Researcher: The target is a PilZ domain-containing protein from Acidobacteriota.

Target sequence: MPRKEDRVTYLKEVVLEFSSGRHTARISDISAGGCYIDSIAQVSVGAGITLHIAATDGSDAELNGRVAYVLEGNGFGVEFTSLADKQKQFLQSILTSSTG

Starting binder: NREEEEMRRFFERFKEEFGRSRDPEEKRKIAERFFREFMRRFKGADERLIRFFRREFHDYLFDYFIDPNQ

All structures and binding outcomes here are computed predictions, not measurements.

The first variant combines p.Phe35Ile, p.Asp67Trp and p.Asn69Phe. Binder Phe35 rests against target Leu71 and Asn74, while in the binder's tail Asp67 grazes target Arg7 and Ser31 and Asn69 has no lasting partner. Is this likely to harm binding?

Modeller: Yes, likely very harmful. The binder cannot be placed reliably, so contacts don't reveal which swap is responsible. The start remains the working design.

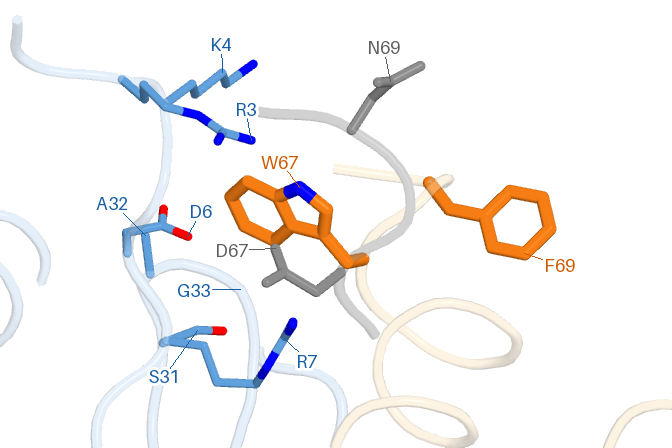
Binder p.Asp67Trp and p.Asn69Phe near target Asp6, Arg7 and Ser31, with old side chains gray, new ones orange and target residues blue. Here and below, any dashes link polar atoms that lie close in one sampled model; the text follows the consensus of the predictions, so the two can differ.

Researcher: Binder His58, in helix 3, hydrogen-bonds to target Arg7 and Asp29 and touches Tyr36. Would p.His58Ala hurt the predicted grip?

Modeller: No, it should improve it. Alanine keeps target Tyr36 and gains a backbone hydrogen bond to Tyr69, while binder Asp59 settles against target Arg7. A small side chain probably lets the helix seat better. This becomes the working design.

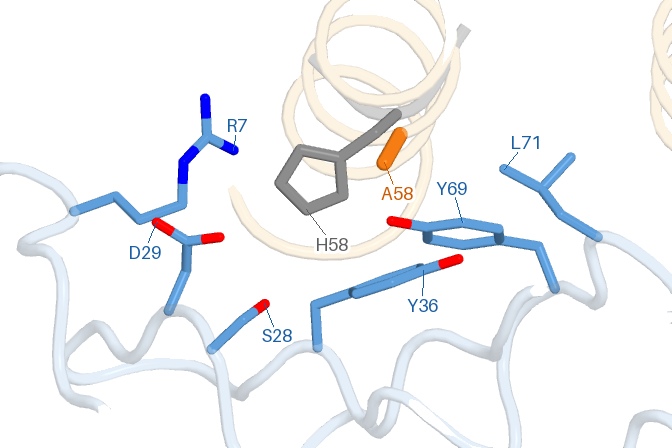
Binder p.His58Ala near target Arg7, Asp29, Tyr36 and Tyr69.

Researcher: Binder Arg51, also in helix 3, has no regular target partner. Which direction does predicted binding move with p.Arg51Gln?

Modeller: It stays about flat. Glutamine finds no partner either, presumably leaving the charge unimportant here. Arg51 stays.

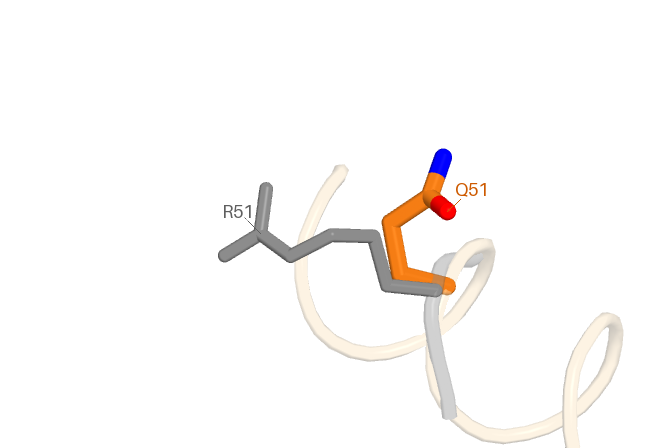
Binder p.Arg51Gln, with no target residue close enough to draw.

Researcher: Binder Asp67 now hydrogen-bonds to target Ser31. Classify the predicted effect of p.Asp67Leu on binding.

Modeller: Essentially unchanged. Leucine lies against target Asp6 and Arg7, perhaps trading the hydrogen bond for comparable nonpolar contact. The swap is set aside.

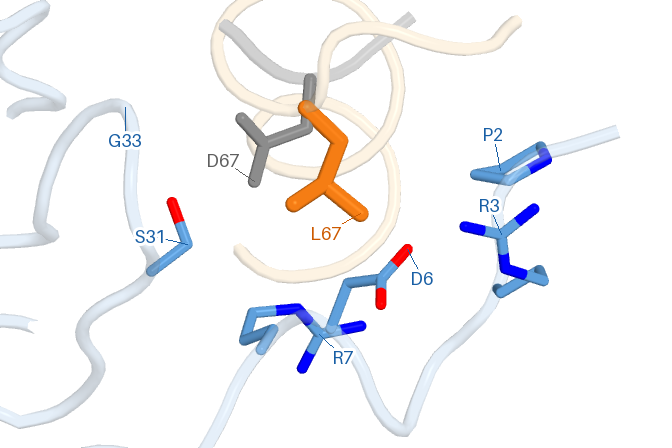
Binder p.Asp67Leu near target Asp6, Arg7 and Ser31.

Researcher: Is p.Phe35His, at the helix 2 contact with target Leu71 and Asn74, likely to be harmful?

Modeller: Yes, likely harmful. Histidine holds target Leu71 but loses Asn74, and binder Phe62 and Ile66 lose target Tyr69 and Glu79, respectively. In this setting, the smaller, more polar ring may fit less well. Phe35 stays.

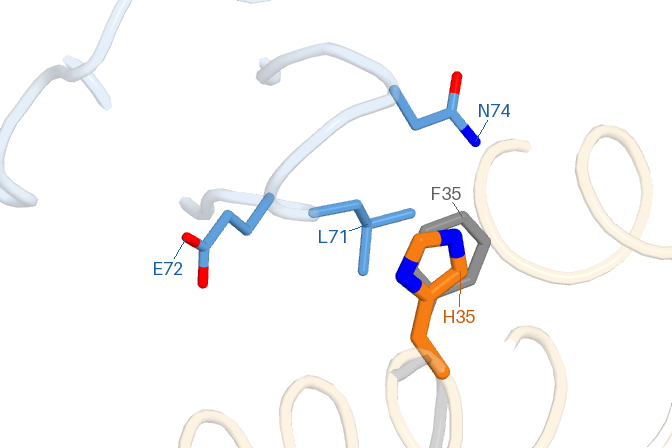
Binder p.Phe35His near target Leu71 and Asn74.

Researcher: Binder Glu32, in helix 2, just brushes target Val70. Would p.Glu32Arg hurt the modelled grip?

Modeller: No, it should hold steady. Arginine forms a salt bridge with target Glu72, but such pairs often add little when water competes for them. Glu32 stays.

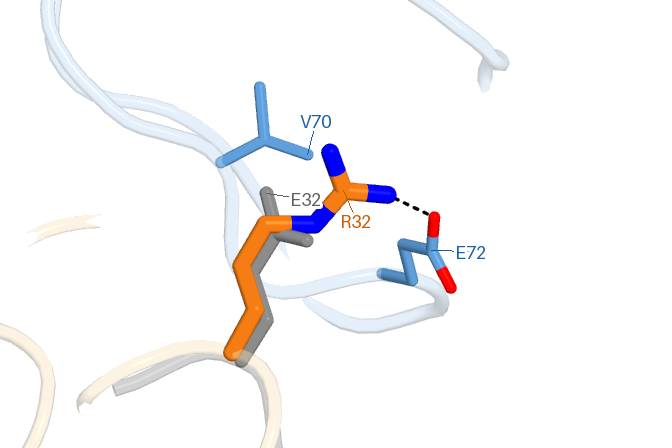
Binder p.Glu32Arg near target Val70 and Glu72.

Researcher: Now take p.Phe35His, p.Asp59Asn and p.Asp67Leu together. Binder Phe35 meets target Leu71 and Asn74, and Asp67 bonds to target Ser31. Binder Asp59, in helix 3, forms a salt bridge with target Arg7 but sits near Asp29. Which way does predicted binding move?

Modeller: Sharply upward, making this the working design. His35 touches target Leu71 and hydrogen-bonds to Asn74, Asn59 hydrogen-bonds to target Arg7, and Leu67 lies against target Asp6 and Arg7. Binder Arg54 also engages target Gly73 and Asn74. The neutral amide plausibly removes repulsion from target Asp29 while still holding Arg7. Neither other swap helps alone, but Asn59 isn't isolated, so the credit belongs to the combination.

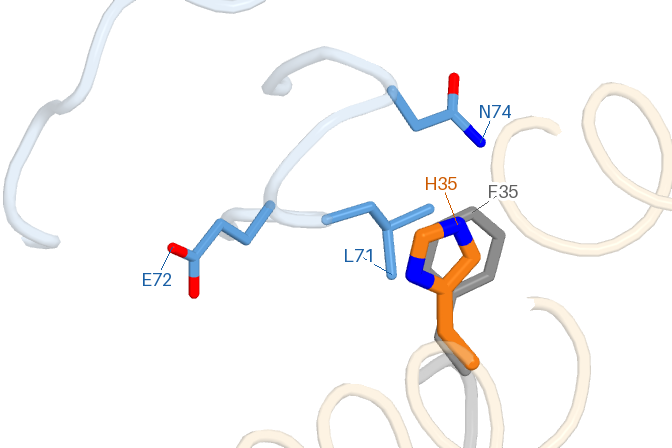
Binder p.Phe35His near target Leu71, Glu72 and Asn74.

Researcher: With binder His35 contacting target Leu71 and Asn74, classify the predicted effect of the reversal, p.His35Phe.

Modeller: About unchanged. Phenylalanine touches both residues, though the hydrogen bonds from binder positions 35 and 54 disappear. Either ring seems adequate in this background, so histidine appears unnecessary for the gain. The working design keeps His35.

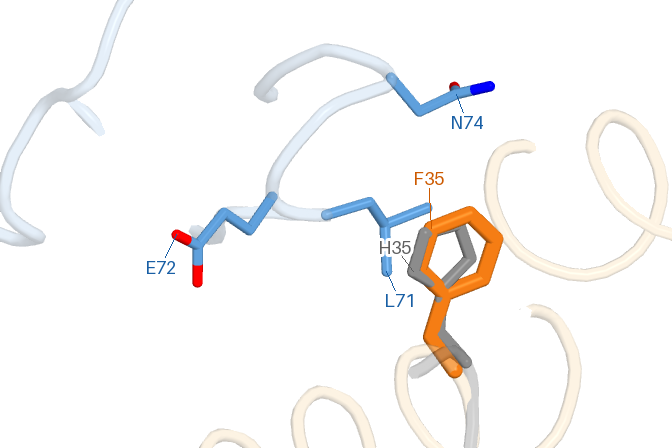
Binder p.His35Phe near target Leu71 and Asn74.

Researcher: Binder Arg54, in helix 3, hydrogen-bonds to target Asn74 and the backbone of Gly73. Is p.Arg54Asn likely to be harmful?

Modeller: No, likely neutral. Asparagine still touches target Asn74 without those bonds, suggesting that they contribute little. Arg54 is retained.

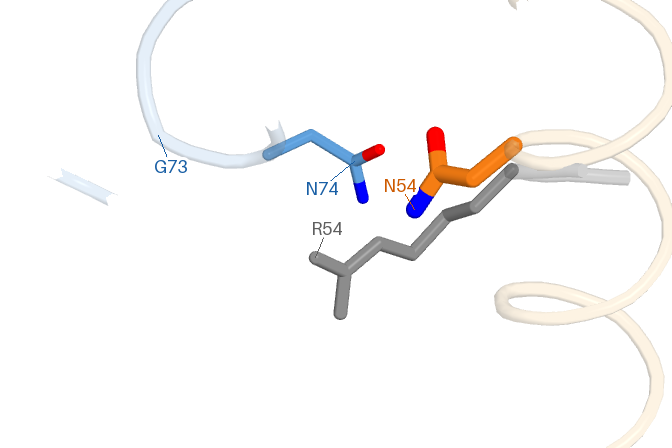
Binder p.Arg54Asn near target Gly73 and Asn74.

Researcher: Consider p.Phe62Trp, p.Ile66Val and p.Pro68Arg. Binder Phe62, in helix 3, nestles among target Arg7, Asp29 to Ser31, and Gly34 to Tyr36. Binder Ile66 touches target Gly34 and Glu79, and the tail's Pro68 is free. Would these hurt the predicted grip?

Modeller: Yes, they should weaken it greatly. The binder shifts, with Trp62 moving to target Gly33, Gly34, Val78 and Glu79. Val66 keeps only target Glu79, Arg68 finds no partner, and binder Arg28 loses target Val45 and Ala68. Tryptophan may be too large for the original site, though the swaps aren't separated. None is kept.

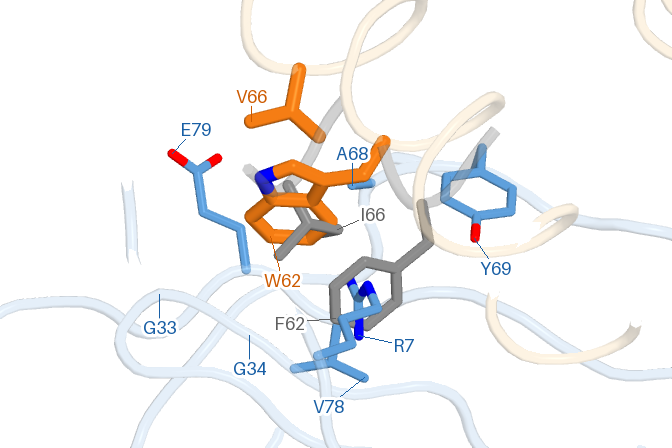
Binder p.Phe62Trp and p.Ile66Val near target Gly33, Gly34, Val78 and Glu79.

Researcher: Which direction does predicted binding move with p.Phe62His alone, replacing the ring that spans target Arg7 to Tyr36?

Modeller: Steeply downward. Histidine keeps target Arg7 and Gly34 and hydrogen-bonds to Ser31, but loses Asp29, Ile30, Cys35 and Tyr36. The site apparently wants phenylalanine's size and nonpolar face, which a hydrogen bond cannot replace. Phe62 stays.

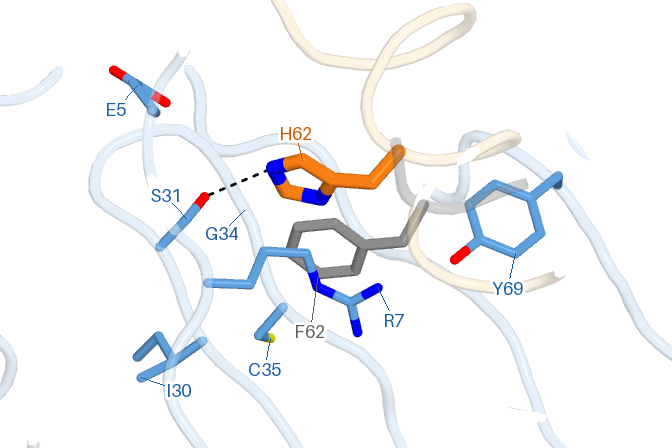
Binder p.Phe62His near target Arg7, Ser31, Gly34 and Cys35.

Researcher: Binder Arg54 holds target Gly73 and Asn74, Ala58 meets target Tyr36 and Tyr69, and Leu67 touches target Asp6 and Arg7. Classify the predicted effect of p.Arg54Lys, p.Ala58Phe and p.Leu67Ile together.

Modeller: Greatly decreased. Lys54 and Ile67 only skim the target. Phe58 reaches target Arg7, Asp29 and Tyr36 but loses the backbone bond to Tyr69. Its bulk may prop the helix away, although any of these swaps could contribute. All are dropped.

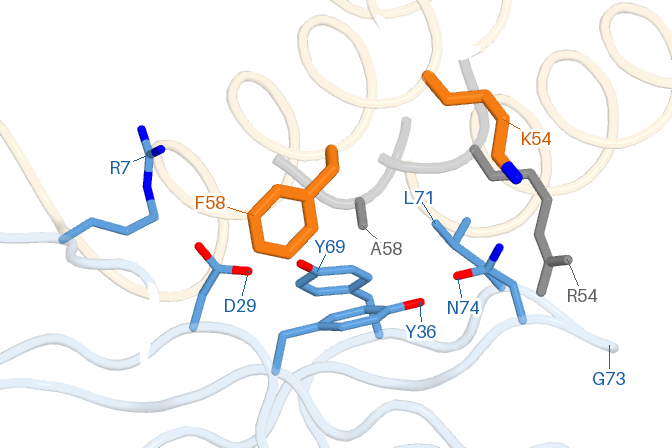
Binder p.Ala58Phe and p.Arg54Lys near target Asp29, Tyr36, Tyr69 and Asn74.

Researcher: Binder Asp46 sits in a loop without lasting target contact. Is p.Asp46Ser likely to be harmful?

Modeller: No, likely neutral, presumably because serine also stays clear of the target. Asp46 remains.

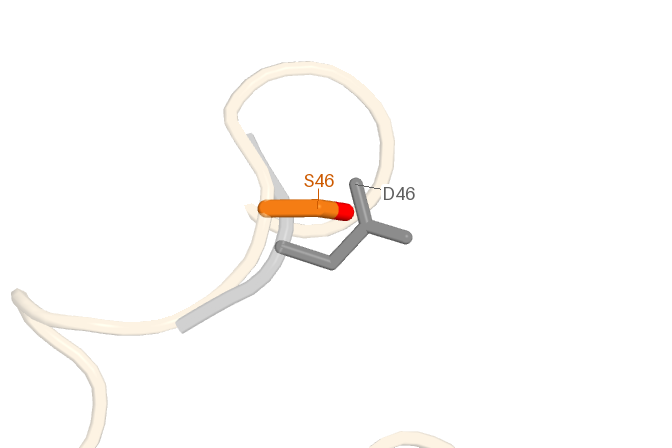
Binder p.Asp46Ser, with no target residue near enough to show.

Researcher: Next are p.Ala31Glu, p.Glu32His and p.Arg54Lys. In binder helix 2, Ala31 grazes target Leu71, and Glu32 bonds to the backbone of target Glu72 despite their like charges. Binder Arg54 holds target Gly73 and Asn74. Would this hurt the modelled grip?

Modeller: Yes, it should weaken it considerably. Lys54 preserves arginine's contacts, but His32 loses the backbone bond, and Glu31 brushes target Tyr69, Val70 and Leu71. A charge beside that nonpolar stretch could be costly, but the contacts don't settle the cause. The working design stands.

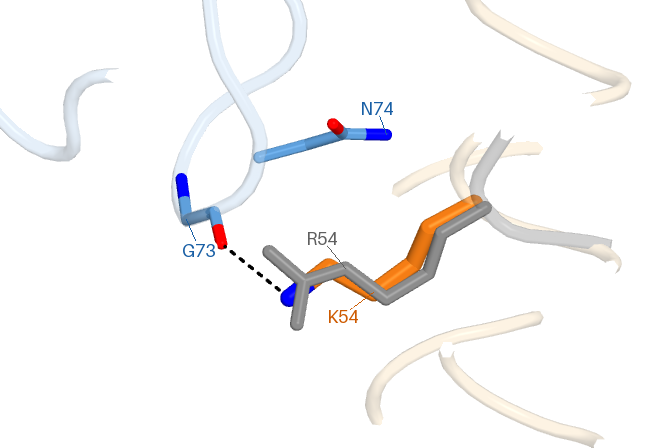
Binder p.Arg54Lys near target Gly73 and Asn74.

Researcher: Binder Ala58 touches target Tyr36 and bonds through its backbone to Tyr69. Which way does predicted binding move with p.Ala58Gln?

Modeller: Downward. Glutamine keeps target Tyr36 but loses the Tyr69 bond, and binder His35 and Arg54 lose their bonds to target Asn74. As with histidine and phenylalanine here, a larger side chain seems to prevent close seating. Ala58 stays.

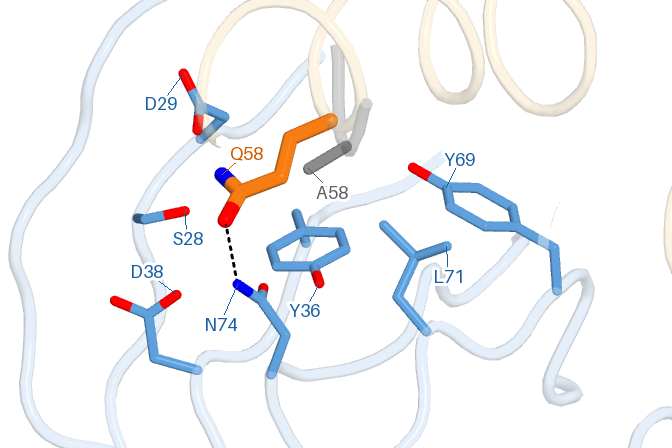
Binder p.Ala58Gln near target Asp29, Tyr36 and Tyr69.

Researcher: Binder Arg28, in helix 2, touches target Val45 and bonds to the Ala68 backbone. In binder helix 3, Phe57 grazes target Leu71 and Asn59 bonds to target Arg7. Classify the predicted effect of p.Arg28Met, p.Phe57Lys and p.Asn59Phe.

Modeller: Greatly decreased, with no dependable placement of the binder. Methionine and phenylalanine cannot make the old side-chain hydrogen bonds, and lysine might disturb the binder's fold, but no contacts are available to distinguish these explanations. The variant is discarded.

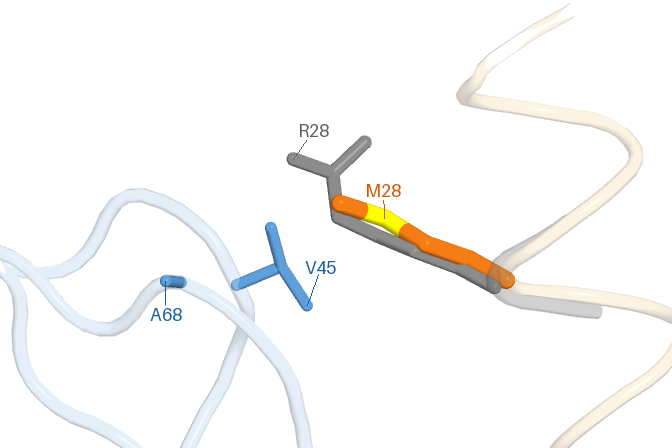
Binder p.Arg28Met near target Val45 and Ala68, with the variant laid onto the working design's pose.

Researcher: Which design comes out best overall?

Modeller: The one carrying p.Phe35His, p.His58Ala, p.Asp59Asn and p.Asp67Leu. It is predicted to bind far better than the start, with a confidently modelled interface.

Final binder: NREEEEMRRFFERFKEEFGRSRDPEEKRKIAERFHREFMRRFKGADERLIRFFRREFANYLFDYFILPNQ

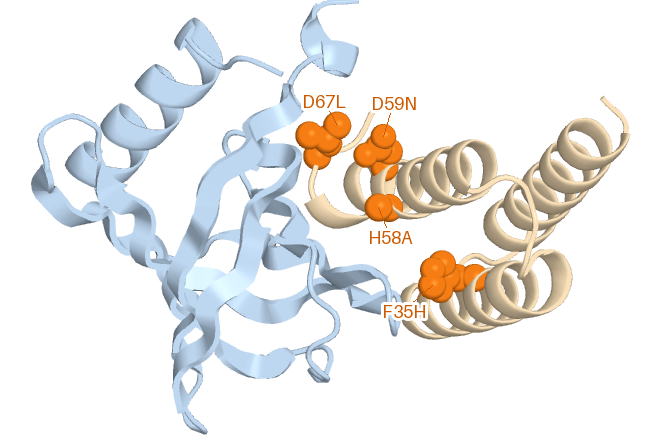
The whole final complex, with the target pale blue, the binder pale orange and side chains that differ from the start as orange spheres.

Researcher: What does this target want from a binder?

Modeller: The predictions favor a helix seated closely against the target's strands, with phenylalanine at binder position 62 beside target Gly34 to Tyr36 and a small alanine at 58. Nonpolar binder Leu61 and Phe65 cover target Tyr69, with Ile66 against target Gly34 and Glu79, though none is varied alone.

Around target Arg7, the favored combination has neutral Asn59, Asp63 for a salt bridge, and Leu67. From helix 2, Arg28 reaches the target's Ala68 backbone, and a ring at 35 covers target Leu71, with histidine matching phenylalanine only in the later background. Binder positions 32, 46, 51 and 54 each tolerate the single swap tried.

The predictions argue against enlarging position 58, replacing Phe62 with a polar ring and, less certainly, putting tryptophan at 62 or a charge at 31. Snug fit appears to matter more here than extra hydrogen bonds or salt bridges.